# Editing an antibody against a DUF448 protein

The target is a DUF448 domain-containing protein from Chloroflexota, possibly just one domain of it.

Target sequence: MSTKEHVPERTCIACRQIKPKWELVRLVHTPKGDIEIDQRGKKPGRGAYLCKTRGCWELALARDRKNRLAHALRTEITPENRVTLAEYSKTLPSTAMAA

The binder is an antibody Fv, with residues numbered sequentially along each chain.

Starting heavy and light chains: VH: EVQLQQSGVELVRAGSSVKMSCKASGYTFTDYTMNWVKQRPGQGLEWIGYNYPGDGDTTYNEKFKGKTTLTVDKSSNTAYMQLRSLTSEDSAVYFCARSIDDGDDPIFRYWGQGTTLTVSS VL: DIQMTQIPSSLSASLGDRVSISCRASQDIDIELNWYQQKPDGTIKLLIYFAKSLYSGVPSRFSGSGSGTDYSLTISNLEQEDIATYFCQQSYSSTWTFGGGTKLEIK

Predicted structure:
């Protein structure tokens, strides 16, 4: 029996800040091996989270040997998958919008 | 409110086994890893391993693989740790701790009260 | 495994003091370092994550700093409730390790 509502929190893998889950976009590694955006938060599997800001996505998709997104999801990001995720990131604002 | 309620004090003989519990409430049990941490008297903390109830992943610190078995019961939102072949080196306080998320970056946000295990020789 | 070395192992200070606790990693951990407080009754709480981010509800007199291999926790204006043992923990590698702890006491 809870006396307070629990706010689910997750860590953005780019800016490394803990935020309410609803401020973040969930990405999952699917059985097919692709990384997909899980808009409703219902897809099974291990998740990684990014702020709804373009800057965080640019950091997460940067080409380096120690890619945090690939590490968090235990998979490599294919060139085709990277393009798809980068296209999504262009729909995001450059800074977080206040509620 | 998130709570992790651990089972009570254990006094056991060397060579035997013990199984302790960590009952979770106030959140969706399958959304987070449940971790176990050992603290010997006057010593630091050692991470033992975790279960992820969401997909059944169980991961151990190599140091503890032969010593421990970590399980979960999703119907009761309870995590269990069994220690076997007990020696005096296993006397410690054992904590369960919930991570902040289901990923590989464990920030341990919630901690149980600890279960004290004393192994008599 | 990444070894975490905490200095000092124990520390005595007066109320109102500014104290610092050092945590050194055996390799670069890219600010993937958390700080925890364990009260005398055994209760453990998260203070700081990713080296310098203060967790919600933690008093602002706590601060973290560092990069690479060298990190620190600073407590300004020490209060009675800060009597505790403090642990650093790295989350960089797949085997997460803690420092040995720093026990803080009031003189």
């Amino acid at each position: 029996m809870s006396t307070k509502e629990h706010v689910p929190e997750r860590t953005c893998i780019a800016c490394r800040q803990i935020k309410p889950k609803w401020e973040l976009v969930r990405l999952v590694h699917t059985p097919k091996g692709d990384i997909e955006i899980d808009q409703r938060g219902k897809k099974p599997g291990r998740g990684a989270y990014l702020c709804k800001t373009r800057g965080c996505w640019e950091l997460a998709l940067a080409r380096d040997r120690k890619n945090r997104l690939a590490h968090a999801l235990r998979t490599e990001i294919t060139p085709e998958n990277r393009v798809t995720l980068a296209e999504y990131s262009k729909t995001l604002p450059s800074t977080a919008m206040a509620a | 409110e998130v709570q992790l309620q651990q089972s009570g004090v254990e006094l056991v003989r060397a060579g035997s086994s013990v199984k302790m519990s960590c009952k979770a409430s106030g959140y969706t049990f399958t959304d987070y890893t449940m971790n176990w941490v050992k603290q010997r008297p006057g010593q630091g903390l050692e991470w033992i391993g975790y279960n992820y109830p969401g997909d059944g992943d169980t991961t151990y610190n190599e140091k503890f693989k032969g010593k421990t078995t970590l399980t979960v019961d999703k119907s009761s939102n309870t995590a269990y740790m069994q220690l076997r072949s007990l020696t005096s080196e296993d006397s410690a306080v054992y904590f369960c701790a919930r991570s902040i998320d289901d990923g590989d970056d464990p920030i341990f946000r919630y901690w149980g009260q600890g279960t004290t295990l004393t192994v008599s020789s | 495994d990444i070894q975490m070395t905490q200095i000092p192992s124990s520390l005595s200070a007066s109320l109102g003091d500014r104290v610092s606790i050092s945590c050194r990693a055996s390799q670069d951990i890219d600010i993937e370092l958390n700080w925890y407080q364990q009260k005398p009754d055994g209760t453990i709480k998260l203070l700081i994550y990713f080296a310098k981010s203060l967790y919600s509800g933690v008093p602002s007199r706590f601060s973290g700093s560092g990069s690479g291999t060298d990190y620190s926790l600073t407590i300004s204006n020490l209060e009675q409730e800060d009597i505790a043992t403090y642990f650093c923990q790295q989350s960089y590698s797949s085997t997460w390790t803690f420092g040995g702890g720093t026990k803080l006491e009031i003189k």

The target's site is rich in basic residues: R10, R16 and R26 on strands, R68 on a helix, and R46, K66 and R74 in loops. Hydrophobic I18 and A72 sit among them.

Every structure here is computed, and every outcome comes from comparing modelled interfaces rather than from measurement. Each trial edits the template, the best design so far.

## Trial 1

The heavy edits are Y to R at position 50, D to N at 57 and D to Y at 101. In CDR-H2, Y50 hydrogen-bonds and D57 salt-bridges to target R46 and R74; in CDR-H3, D101 rests against target R10.

Predicted affinity stands far below the template's, and no reliable pose emerges. Removing acids and adding an arginine probably clashes with this positive surface.

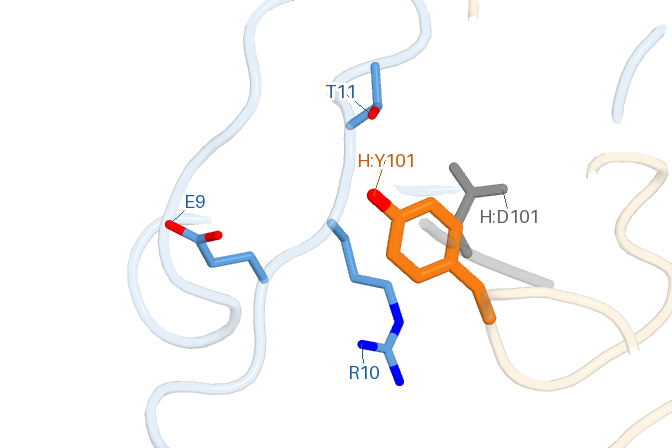
Heavy D to Y at 101 near target E9, R10 and T11, with the old side chain gray, the new orange and the target blue. Throughout, dashed lines are the polar contacts of just the one model drawn; only those that persist from model to model count as bonds in the text.

## Trial 2

Heavy Y to E at position 32 and Y to G at 110 join light S to L at 53. Y32, in CDR-H1, lies against target R10 and hydrogen-bonds to it. Y110 grazes target H6, and S53, in CDR-L2, hydrogen-bonds to target Q17.

Put simply, the binder is predicted to stick less tightly. Its placement is uncertain, but an acid may be no substitute for a ring beside R10.

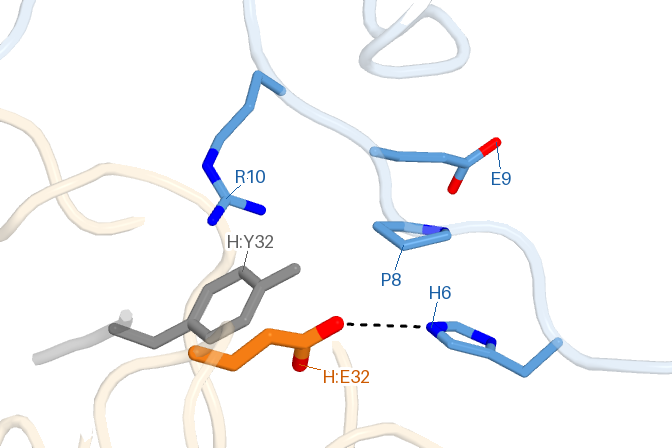
Heavy Y to E at 32 near target H6 and R10.

## Trial 3

Heavy D to E at position 102 lengthens a CDR-H3 acid paired with target R26. Light S to N at 53 replaces the partner of target Q17.

This variant is expected to bind about as well as the template, which stays. E102 retains R26 and adds target R10 and Y49, while N53 retains Q17 and hydrogen-bonds to target R16's backbone. The extra contacts don't explain the tie.

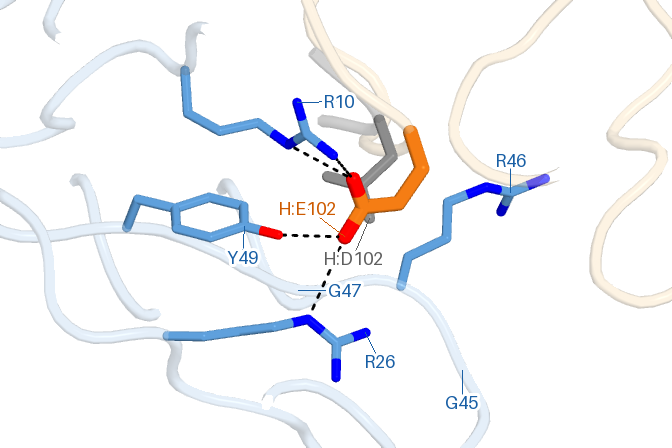
Heavy D to E at 102 near target R10, R26 and Y49.

## Trial 4

Heavy I to F at position 107 enlarges a CDR-H3 contact with target I18. Light D to N at 30 neutralizes a CDR-L1 residue holding target R16 by a salt bridge and a backbone hydrogen bond.

Owing to these edits, the modelled complex weakens sharply, leaving no trustworthy pose. Lost charge, crowding at I18 or both could be responsible.

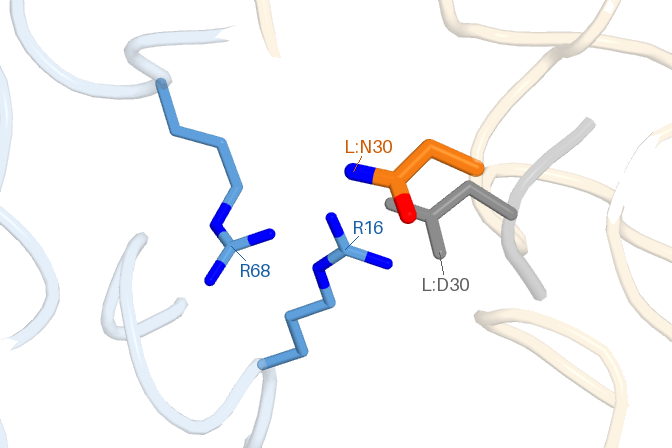
Light D to N at 30 near target R16 and R68.

## Trial 5

Heavy Y to R at position 32 and I to Y at 107 accompany light S to F at 53. The old residues touch target R10, I18 and Q17, respectively.

The variant probably binds far worse, by prediction, and cannot be placed reliably. R32 may repel R10, and the new rings may be too bulky.

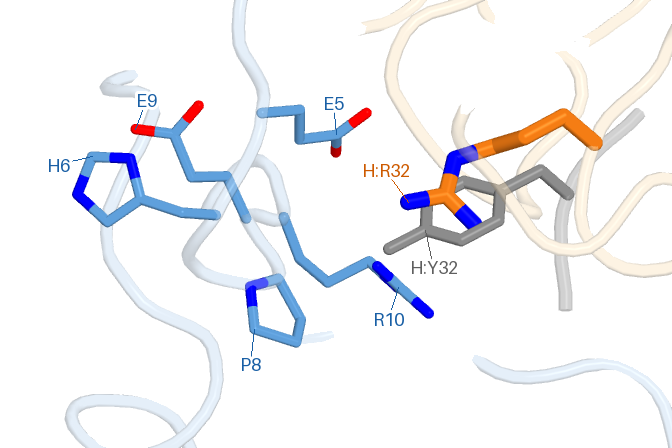
Heavy Y to R at 32 near target E9 and R10.

## Trial 6

Heavy D to N at position 57 returns, with light F to W at 50 and Y to E at 55, both in CDR-L2. D57 pairs with target R46 and R74, F50 leans on target T11 and R16, and Y55 covers target I18 while hydrogen-bonding to target E9.

Against the template, this likely loses heavily on predicted binding. The pose is unresolved, but E55 could face a like charge in E9.

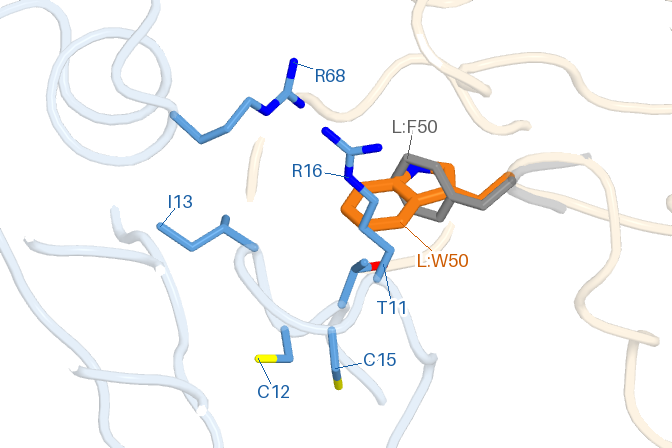
Light F to W at 50 near target T11 and R16, with the variant overlaid on the earlier pose.

## Trial 7

Heavy I to V at position 100, in CDR-H3, comes with light Y to F at 49 and F to A at 50. I100 touches target I18, and F50 target T11 and R16. Framework Y49 nestles against target Q17 and I18, hydrogen-bonding to both.

Computed affinity stands below the template's, with no dependable pose. All three edits remove atoms, plausibly loosening the fit along this strand.

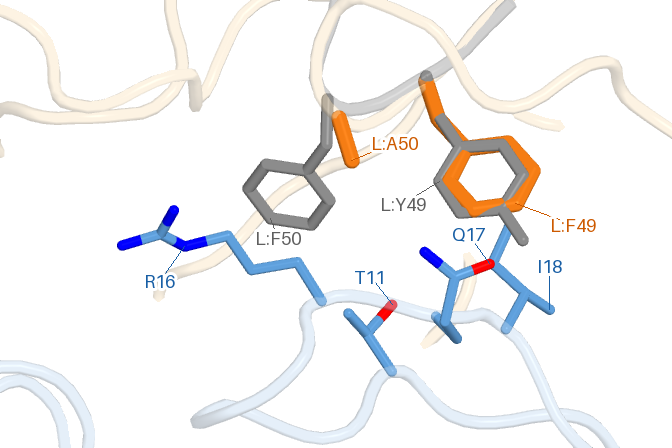
Light Y to F at 49 and F to A at 50 near target T11, R16, Q17 and I18.

## Trial 8

Heavy D to I at position 105 replaces a CDR-H3 acid that only brushes target R68. Light S to N at 53 revisits the hydrogen bond to target Q17.

Put simply, the binder is predicted to stick more tightly, and it becomes the template. I105 skims target I13, N53 again bonds to Q17 and target R16's backbone, and heavy D102 gains target R10 and Y49. Shedding an underused charge may help, though neither edit is tested alone.

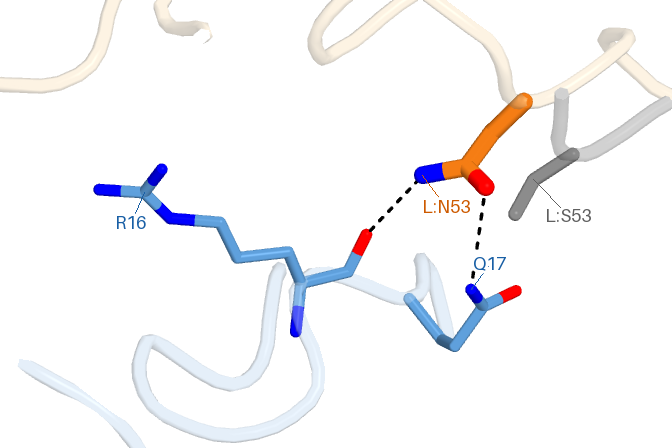
Light S to N at 53 near target R16 and Q17.

## Trial 9

Heavy D to F at position 31, in CDR-H1, and Y to W at 50 join light Y to L at 55. D31 makes a backbone hydrogen bond with target R10, Y50 bonds to target R46, and Y55 contacts target E9 and I18.

As a variant of the template, this is a much weaker predicted binder, without a settled pose. Losing both tyrosine hydroxyls may contribute.

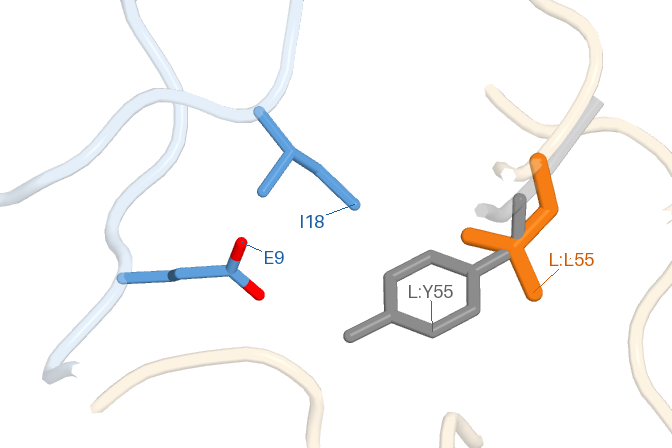
Light Y to L at 55 near target E9 and I18.

## Trial 10

Heavy T to M at position 59 accompanies light E to Y at 32 and Y to H at 49. T59, in CDR-H2, has no lasting contact. E32, in CDR-L1, salt-bridges to target R16, and Y49 lies on target Q17 and I18.

With these edits, the modelled complex weakens greatly and its geometry becomes uncertain. Tyrosine cannot keep the salt bridge, and histidine may fall short of I18's backbone.

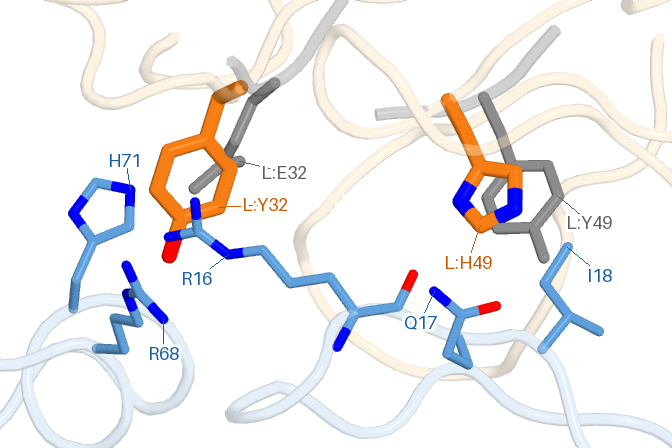
Light Y to H at 49 and E to Y at 32 near target R16, Q17 and I18.

## Trial 11

Heavy D to N at position 104 neutralizes a CDR-H3 acid paired with target R46 and R74. Light E to D at 32 shortens the partner of target R16.

The variant probably binds about equally in the model, so the template stays. N104 gives up its salt bridges and touches target A72, while D32 pairs with target R16, K66 and R68. Gains and losses may cancel.

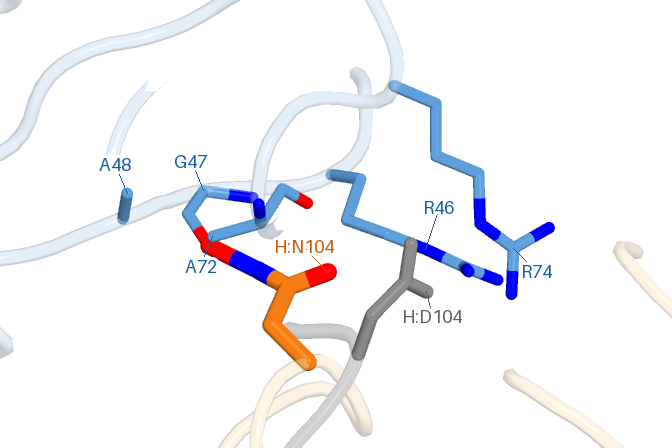
Heavy D to N at 104 near target R46, A72 and R74.

## Trial 12

Heavy G to T at position 103 and D to N at 104 join light S to D at 93. G103 grazes target R46 and G47, D104 pairs with target R46 and R74, and S93, in CDR-L3, has no steady partner.

Against the template, this likely wins on predicted binding by a wide margin, and all three edits carry forward. T103 makes a backbone hydrogen bond with R46 and fits against target G47 and Y49. N104 hydrogen-bonds to R46, R74 and target A72's backbone, while D93 merely brushes R74. Heavy I105 now meets A72, and heavy D55 bonds to target G45's backbone.

CDR-H3 seems to seat more snugly. Since N104 was also in a tie, the gain may depend on the combination.

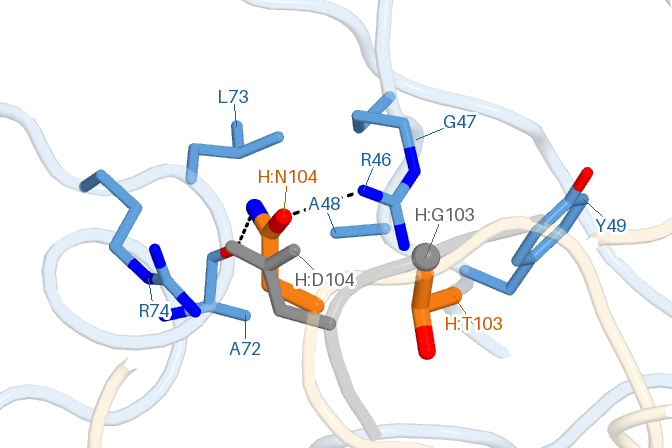
Heavy G to T at 103 and D to N at 104 near target R46, Y49, A72 and R74.

## Trial 13

Heavy G to L at position 54, in CDR-H2, comes with light D to G at 30 and E to D at 32. G54 has no stable contact, D30 pairs with target R16 and R68, and E32 holds target R16 and H71.

Predicted affinity stands far below the template's. Neither L54 nor G30 holds the target, and D32 pairs with R16 and R68 but loses H71. Light D28 releases target K66, and heavy D55 and N104 lose hydrogen bonds. With D32 tolerated earlier, losing D30 is a plausible cause, though L54 could contribute.

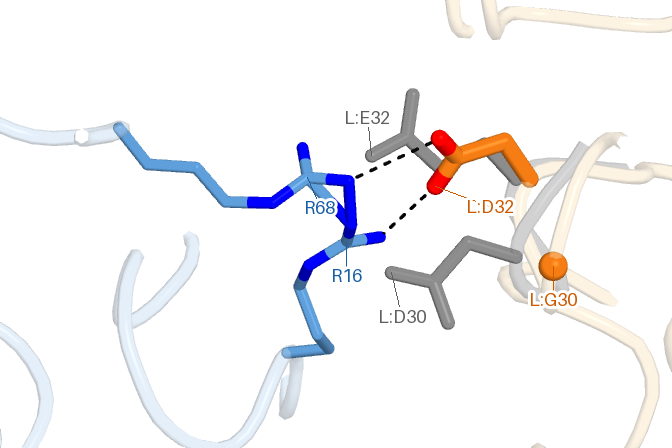
Light D to G at 30 and E to D at 32 near target R16 and R68, with the old binder overlaid on the new pose.

## Trial 14

Heavy Y to W at position 32 and D to Y at 101 accompany light Y to W at 92. Y32 and D101 flank target R10, with D101 also bonding to target T11's backbone. Y92, in CDR-L3, touches target H71.

Put simply, the binder is predicted to stick far less tightly. No clear pose remains, perhaps because larger rings crowd these contacts.

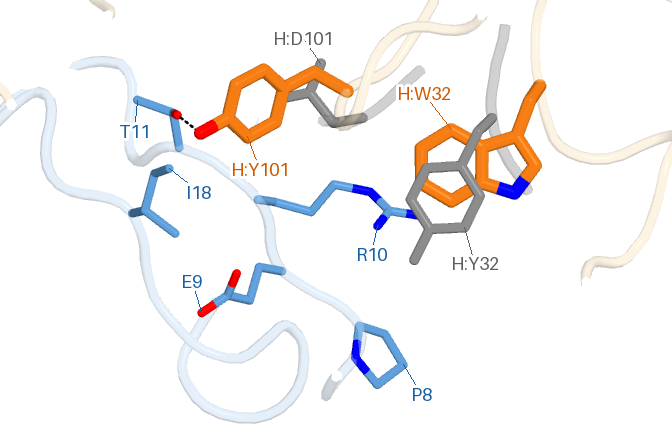
Heavy Y to W at 32 and D to Y at 101 near target R10 and T11.

## Trial 15

Heavy G to A at position 26 and I to K at 100 join light Y to R at 49. G26, in CDR-H1, skims target H6. I100 touches target E9 and I18, and Y49 covers target Q17 and I18.

This variant is expected to be a much weaker binder than the template, and its pose is doubtful. Two positive charges probably suit hydrophobic I18 and its basic surroundings poorly.

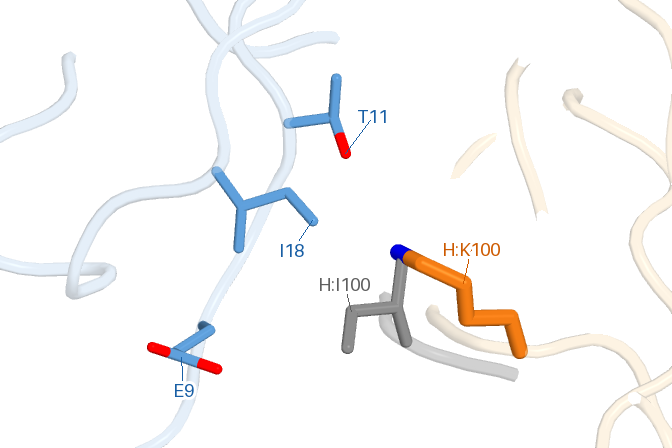
Heavy I to K at 100 near target E9, T11 and I18.

## What this target wants

The best design comes from trial 12, with a confidently modelled interface and far better predicted binding than the start. It carries heavy T103, N104 and I105, plus light N53 and D93.

Final sequences: VH: EVQLQQSGVELVRAGSSVKMSCKASGYTFTDYTMNWVKQRPGQGLEWIGYNYPGDGDTTYNEKFKGKTTLTVDKSSNTAYMQLRSLTSEDSAVYFCARSIDDTNIPIFRYWGQGTTLTVSS VL: DIQMTQIPSSLSASLGDRVSISCRASQDIDIELNWYQQKPDGTIKLLIYFAKNLYSGVPSRFSGSGSGTDYSLTISNLEQEDIATYFCQQSYDSTWTFGGGTKLEIK

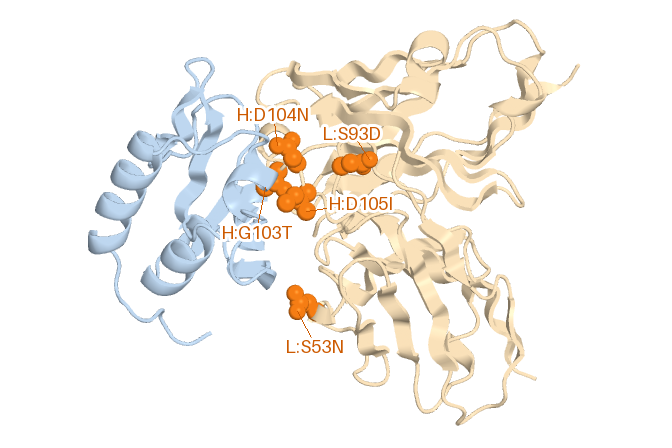
The final complex, with the target pale blue, the binder pale orange and changed side chains as orange spheres.

Because edits came in groups, individual preferences remain inferences. The predictions favor acids facing the target's arginines: heavy D57 at R46, heavy 102 at R26, and light 30 and 32 at R16. They also favor a close-fitting CDR-H3, with small polar residues at heavy 103 and 104 beside target R46 and a hydrophobic one at 105 against target A72.

Around target Q17 and I18, they favor hydrophobic heavy I100, aromatic light Y49, F50 and Y55, and a hydrogen-bonding amide at light 53. At target R10, they favor keeping heavy Y32 and D101. They argue against added positive charge, bulkier rings at established contacts and removing the acids beside target R16.